Mutating a nanobody against a RelE/StbE family toxin

The target was a type II toxin-antitoxin system mRNA interferase toxin of the RelE/StbE family, from Candidatus Uhrbacteria.

Target sequence: MMSVLQFTQHALNDLEVIPKNIAQRIVLKLEFYLSTNNPMRFAKALSGPLQGFSRFRIGDYRVIFEQNASGKIVIYTILRIKHRREIYE

Starting nanobody, numbered sequentially along the chain: QVQLVESGGGVVQAGGSLRLSCAASGSISRLSVSAWYRQAPGNVRRLVAAIDNGLDDTNYEDSVRGRFTISRDNAENTVSLQMNSLKPEDTAIYYCNVRQVRSFNRPSIQSWGQGTQVTVSS

Predicted starting complex, target first:
Amino acid sequence: MMSVLQFTQHALNDLEVIPKNIAQRIVLKLEFYLSTNNPMRFAKALSGPLQGFSRFRIGDYRVIFEQNASGKIVIYTILRIKHRREIYE
Amino acid sequence: QVQLVESGGGVVQAGGSLRLSCAASGSISRLSVSAWYRQAPGNVRRLVAAIDNGLDDTNYEDSVRGRFTISRDNAENTVSLQMNSLKPEDTAIYYCNVRQVRSFNRPSIQSWGQGTQVTVSS
């Protein structure tokens, strides 16, 4: 099973306002999770308005995504990348 | 992008040890993950161990934790898997893999080795 990472335009925009070294570490950690046999072990399901989506926690950031299978490929689509302080605001 | 060549496989008795090495043809960026996967007959390829080349964080499959150690040698441009206390269920083809991060709007590059056979007999 091959895992593929992709980003929505919103997620790319979120990355642009994050300092580059931090954004690089976030993406590296996502690839690290995708290298594992079950990346969903690192995720939590979301509720309320985001029901049906999941999130990874990477440092002070929350990475909101959805997972879809297409044949032998599992696609992890990153929807948003938000700092934990933004969640309270 | 990089070529990966595994070595160190072979036949070993249960309880024995082997050390696998994976040599890369070129420099491996710190923005990458190096890993060992294995595939037993009739099964899918599964992660054994991974190392984050930027921060040296590691992850192991539960069945090998405490017995296997992944390590990276930047001077030798190699990634190794020390396998101790080998069991017959560790029998598989072992593959080296590197995932390299590029720009954020492009997929990472994955490189795979050809595989090396490990056979553990009782």

All structures and effects on binding here are a prediction model's best guesses, and none was measured.

1. The nanobody mutations I51Y+D52R+D57P, all in CDR2, were predicted to destabilize the complex greatly. Originally, I51 grazed target F32, D52 lay against target L28 and F32, and D57 formed a salt bridge with target K29. The mutant could not be placed reliably. Removing two negative charges and adding a positive one near that lysine may have hurt, so the starting design remained the current lead.

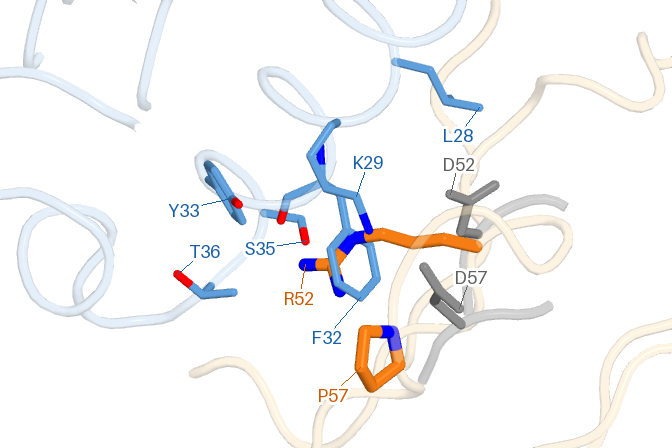
D52R and D57P overlaid on the earlier pose near target L28, K29 and F32, with old side chains gray, new ones orange and target residues blue. Here and below, any dashes link polar atoms that lie close in one sampled model; the discussion ignores those that don't recur across predictions.

2. With L31P+T58I+R99V, predicted affinity fell. L31 in CDR1 had rested on target Q24, and T58 had brushed target F32. R99 in CDR3 had formed a salt bridge with target E31, hydrogen-bonded to the backbone of target L34, and packed against that residue and S35. No dependable pose emerged, but valine has neither arginine's reach nor its charge, making that mutation a plausible culprit.

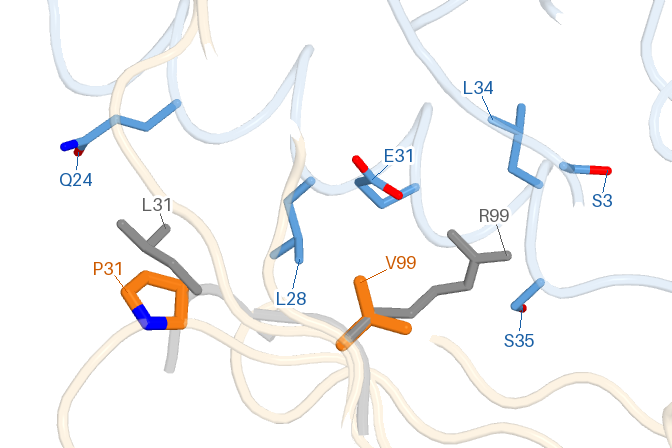
R99V and L31P overlaid on the earlier pose near target Q24, E31, L34 and S35.

3. T58F+S108N left predicted affinity essentially unchanged. F58 found no consistent contact, while N108 in CDR3 kept serine's hydrogen bond to target E31 and added a backbone one. The pose shifted, giving D52 a salt bridge with target K29 but costing framework residues Y37 and L47 their hydrogen bonds to target S35 and N37. Gains and losses may have cancelled, and the mutant was not kept.

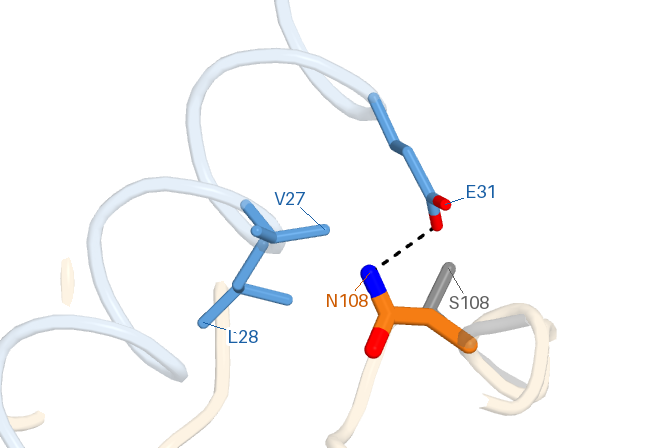
S108N near target V27, L28 and E31, with the old binder overlaid on the new pose.

4. Predicted affinity dropped sharply for D52K+S108R. D52 had packed against target L28 and F32, S108 had hydrogen-bonded to target E31, and the mutant had no trustworthy pose. As in mutant 1, a long, positive side chain at 52 may have been repelled by target K29, though arginine could also have crowded position 108.

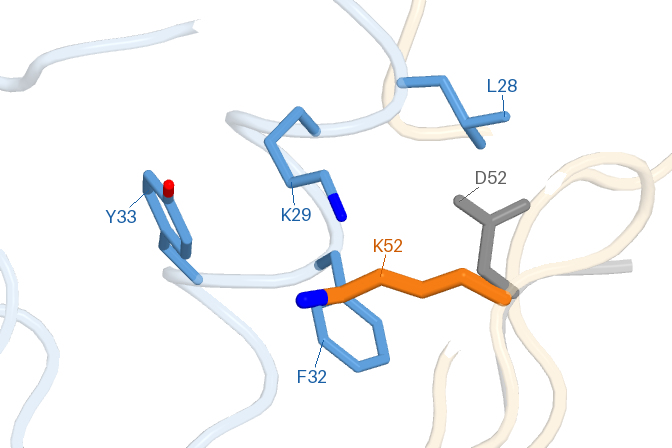
D52K overlaid on the earlier pose near target L28, K29 and F32.

5. S32A+V33N+N105F was predicted to destabilize the complex severely. The nanobody's S32 and N105 had only skimmed target L28 and L12, respectively, whereas its V33 in CDR1 sat against target F32. The mutant's placement was uncertain, but a polar amide would probably cover that aromatic ring less well than valine.

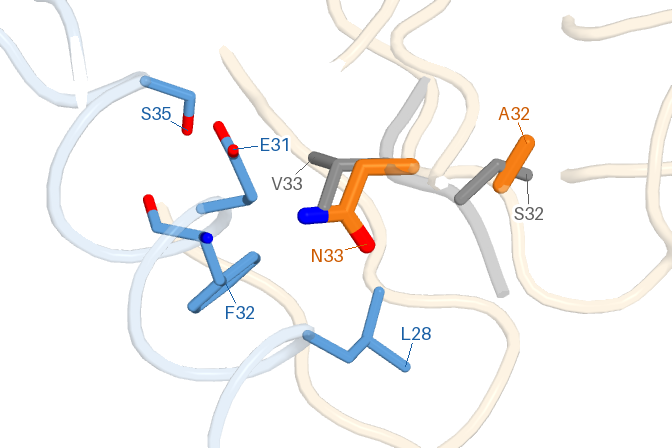
V33N and S32A overlaid on the earlier pose near target L28, E31 and F32.

6. Predicted affinity rose with D52N+T58I, and this mutant became the current lead. N52 packed against target L28 and F32 as aspartate had, I58 remained marginal, and D57 gained contact with target F32. Asparagine keeps aspartate's shape without its charge, which may suit these hydrophobic neighbors, although the two mutations were not tested separately.

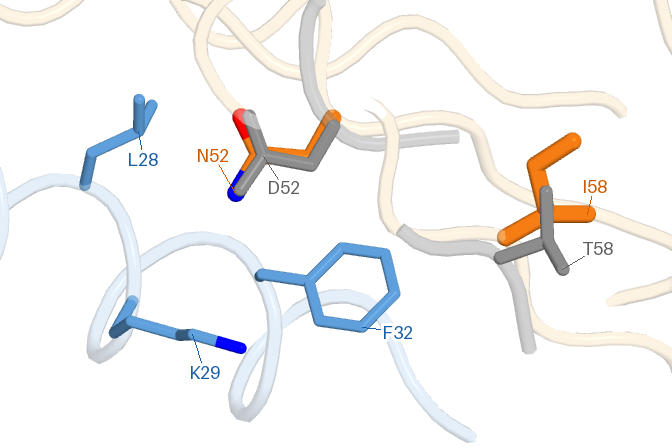
D52N and T58I beside target L28, K29 and F32.

7. R99H+S108G caused a large decrease in predicted affinity. In the current lead, both positions engaged target E31, R99 through a salt bridge and S108 through a hydrogen bond. The mutant yielded no reliable pose. Histidine is shorter and mostly neutral, and glycine has no side chain, so the glutamate probably lost both partners.

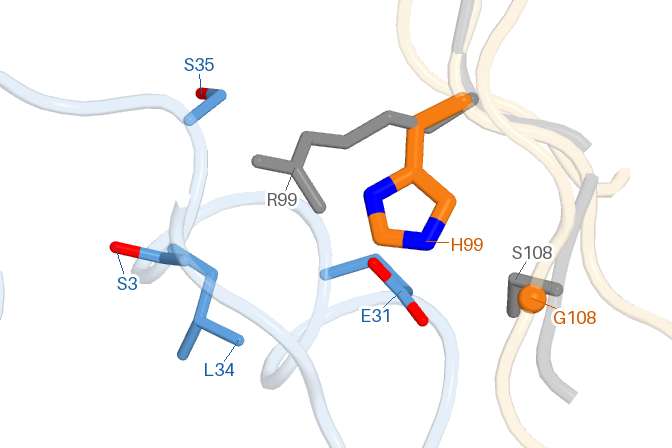
R99H and S108G overlaid on the earlier pose near target E31, L34 and S35.

8. For N52L+D57E, predicted affinity decreased. L52 still met target F32 but lost target L28, and E57 kept the salt bridge with target K29 but no longer packed against F32. Preserving the charge at 57 and making 52 more hydrophobic were not enough, suggesting that side-chain shape mattered in this part of CDR2.

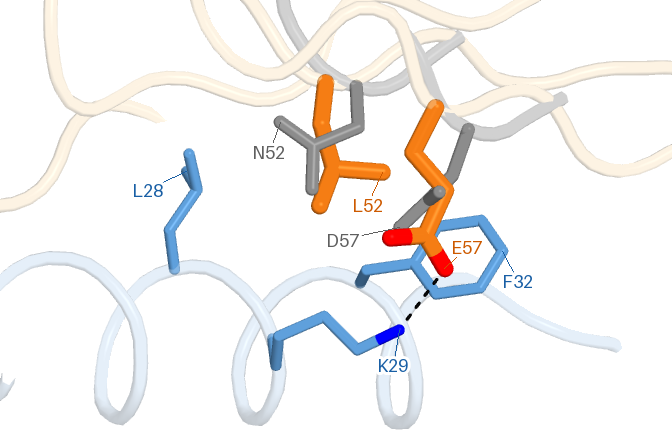
N52L and D57E beside target L28, K29 and F32.

9. V33I+F104Y+N105S was predicted to stabilize the complex substantially, and all three mutations entered the current lead. Y104 in CDR3 retained phenylalanine's packing against target L15, Q24 and V27, gave up target A23, and hydrogen-bonded to the backbone of Q24. I33 kept valine's contacts with target E31 and F32, and S105 stayed peripheral. The new hydrogen bond or the fuller side chain at 33 could have helped, but neither was isolated.

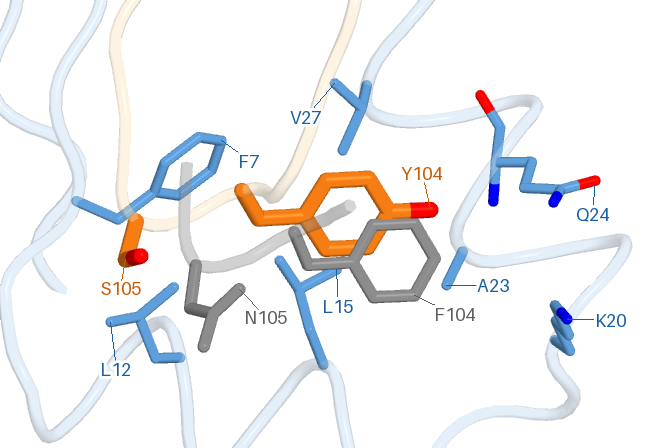
F104Y and N105S near target L12, L15, A23, Q24 and V27.

10. Predicted affinity fell steeply with L31V+D57E. The nanobody's L31 had packed against target Q24 and L28, but valine made no lasting contact, perhaps because it was too short. E57 retained both the salt bridge with target K29 and contact with target F32. The contacts therefore pointed to position 31, though D57E had also been in mutant 8 and could not be cleared.

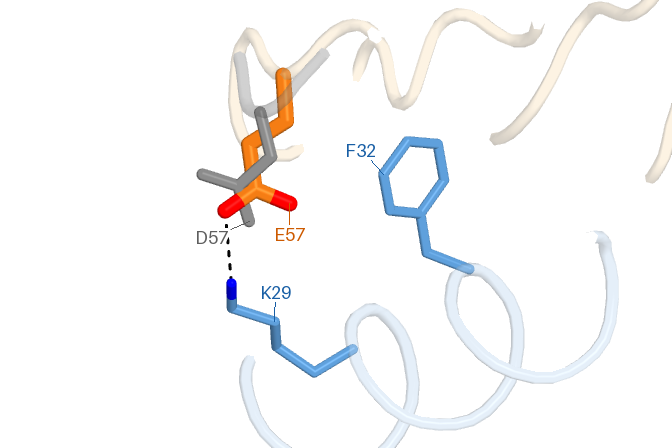
D57E beside target K29 and F32.

11. A50N+Y104V was predicted to destabilize the complex. N50 in CDR2 kept alanine's contact with target F32 and added a hydrogen bond to target S35. V104 touched target L12, L15 and V27 but lost both the packing and the hydrogen bond at target Q24. The new bond at 50 apparently did not make up for losing the aromatic ring.

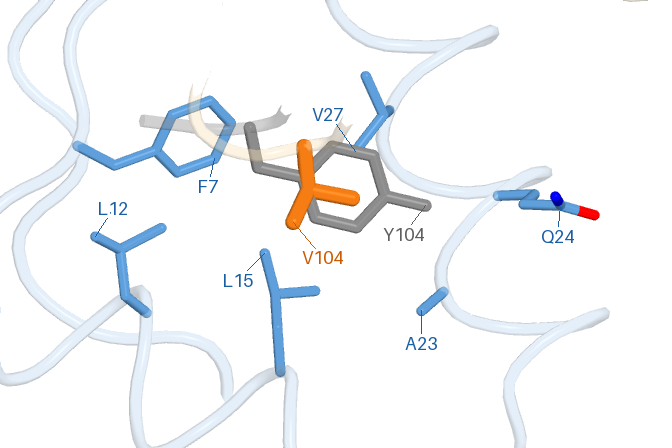
Y104V among target L12, L15, Q24 and V27.

12. I33V+R102L+Y104P brought a large fall in predicted affinity. V33 held target F32 but lost target E31, and position 102 in CDR3 stayed clear of the target. P104 kept target L15 and V27 but lost Q24, while the nanobody's L31 left target L28. Smaller side chains probably thinned the packing, and proline may also have constrained the loop.

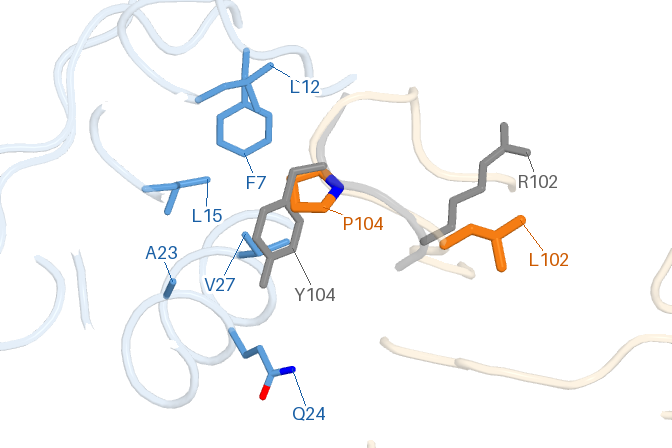
Y104P and R102L, shown with target L15, Q24 and V27.

13. With L55V+V101P, predicted affinity decreased markedly. L55 in CDR2 had packed against target R25 and L28, whereas valine had no stable contact. Proline at 101 in CDR3 traded target V27 for L28 and E31. Despite some new contacts elsewhere, the nanobody's L31 lost its packing and Y104 its hydrogen bond, suggesting a disturbance that spread across the loops.

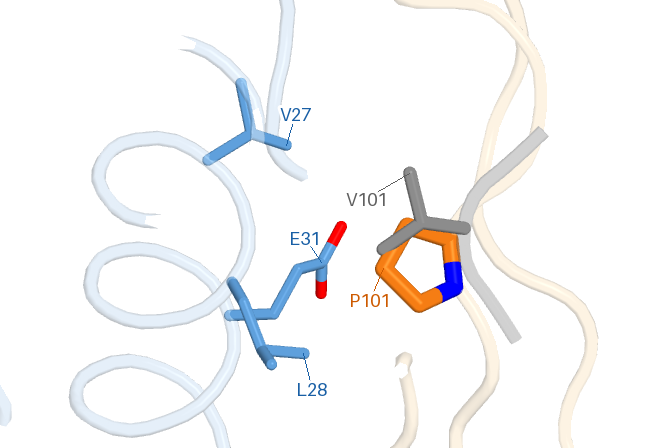
V101P beside target V27, L28 and E31.

14. Predicted affinity increased for V101I+I109R, which became the current lead. Where valine had touched only target V27, I101 also reached target L28 and E31. Position 109 in CDR3 had no persistent contact before or after. Y104 lost its packing and hydrogen bond at target Q24 but gained target F7, and P107 met target V4. Isoleucine's extra carbon plausibly improved packing, though an indirect effect of R109 remained possible.

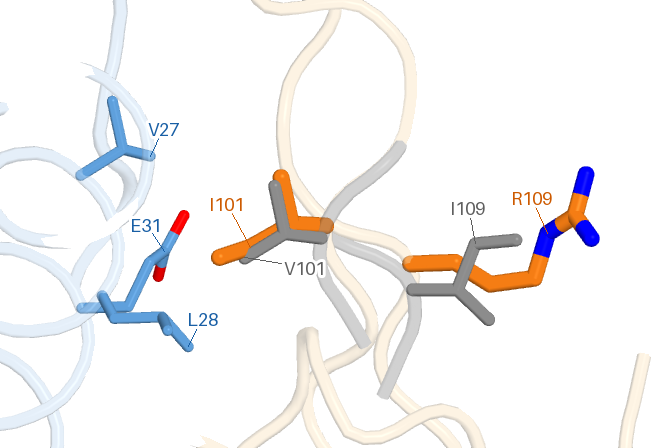
V101I and I109R, shown with target V27, L28 and E31.

15. L31N+Q110L made no appreciable difference to predicted affinity and was not carried forward. N31 replaced leucine's packing against target Q24 and L28 with a hydrogen bond to Q24. L110 in CDR3 settled against target M2, which glutamine had only grazed, while P107 lost target V4. Position 31 thus seemed to tolerate a polar residue that could still reach the target.

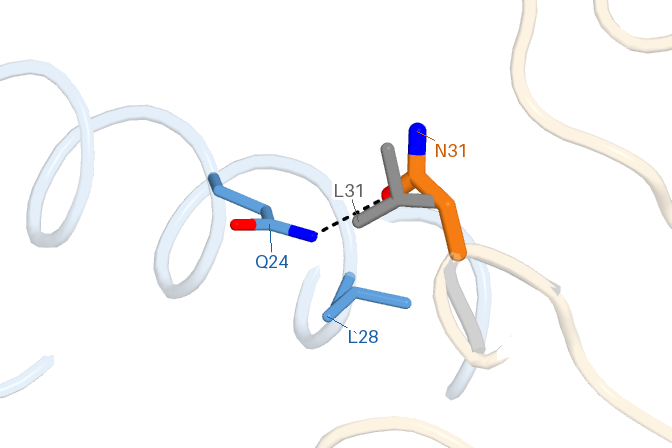
L31N beside target Q24 and L28.

16. Y104L+S105V was predicted to destabilize the complex considerably. L104 kept target L15 and V27 but lost target F7, and P107 again lost target V4. V105 packed against target L12, which serine had merely brushed. Hydrophobicity alone seemed insufficient at 104, where a broad ring may fill the site better.

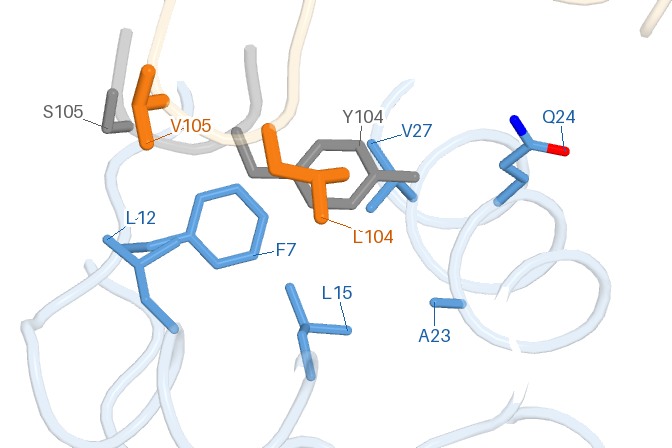
Y104L and S105V among target F7, L12, L15 and V27.

17. Predicted affinity plunged with R30K+Y104D. Position 30 in CDR1 stayed in slight contact with target L28, but D104 lost all of tyrosine's packing against target F7, L15 and V27. R99 also lost a hydrogen bond to the backbone of target S3. A short, charged side chain facing a hydrophobic patch was the likeliest cause.

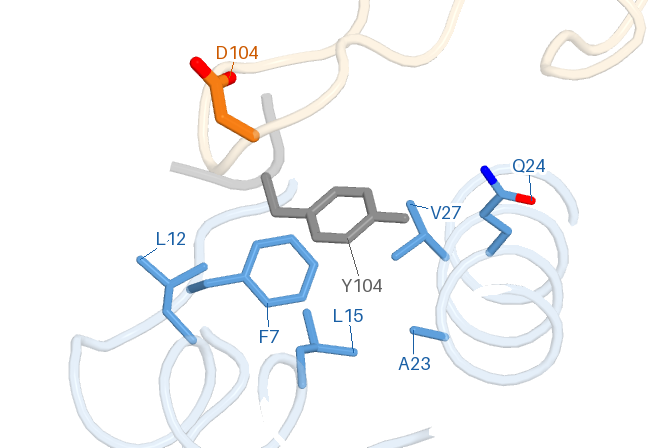
Y104D near target F7, L15 and V27.

18. For I33K+N59F+I101M, predicted affinity fell drastically. I33 had packed against target E31 and F32, N59 in CDR2 against F32, and I101 against target V27, L28 and E31. With no credible pose for the mutant, the cause was unclear, though lysine may have suited the surface of target F32 poorly, as suspected for asparagine in mutant 5.

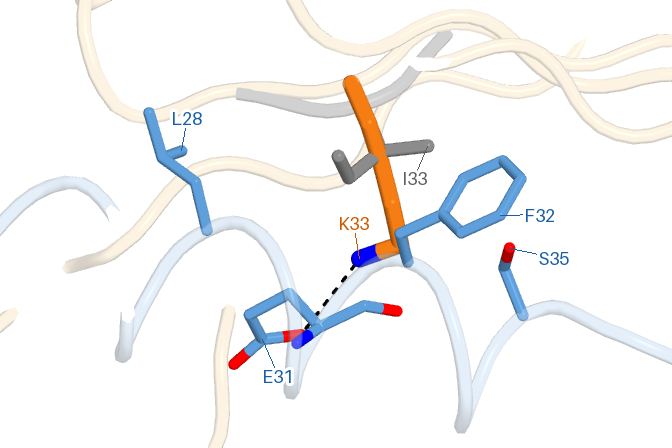
I33K overlaid on the earlier pose near target L28, E31 and F32.

The best design overall was mutant 14, which carried V33I+D52N+T58I+V101I+F104Y+N105S+I109R. Its predicted affinity was far higher than that of the start, and its interface was modelled with confidence.

Final sequence: QVQLVESGGGVVQAGGSLRLSCAASGSISRLSISAWYRQAPGNVRRLVAAINNGLDDINYEDSVRGRFTISRDNAENTVSLQMNSLKPEDTAIYYCNVRQIRSYSRPSRQSWGQGTQVTVSS

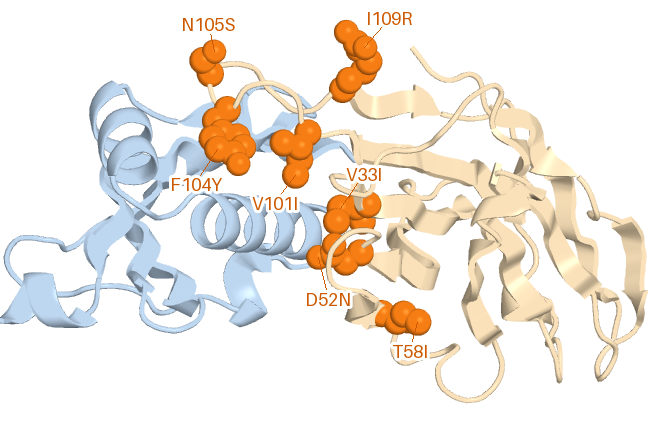
The whole final complex, with the target pale blue, the nanobody pale orange and side chains that differ from the start as orange spheres.

The predictions favored a binder that covered the target helix around Q24 to F32 and the neighboring F7 and L15. They favored an aromatic residue at nanobody position 104, against target F7, L15 and V27, and isoleucine at 33 and 101, against target F32 and V27, respectively. Leucines at 31 and 55 covered target L28, although asparagine was tolerated at 31, and a compact, neutral asparagine suited 52.

The favored polar contacts paired nanobody D57 with target K29, and R99 plus a small hydrogen-bonding residue at 108 with target E31. Framework residues Y37, R46 and L47 held the target stretch from S35 to N37.

Because every mutant combined mutations, the warnings are inferences. The predictions argued against positive charge at 52, polar or charged residues at 33, and non-aromatic residues at 104. They also disfavored replacing D57 or R99, shortening 31 or 55 to valine, and introducing proline at loop positions that contact the target.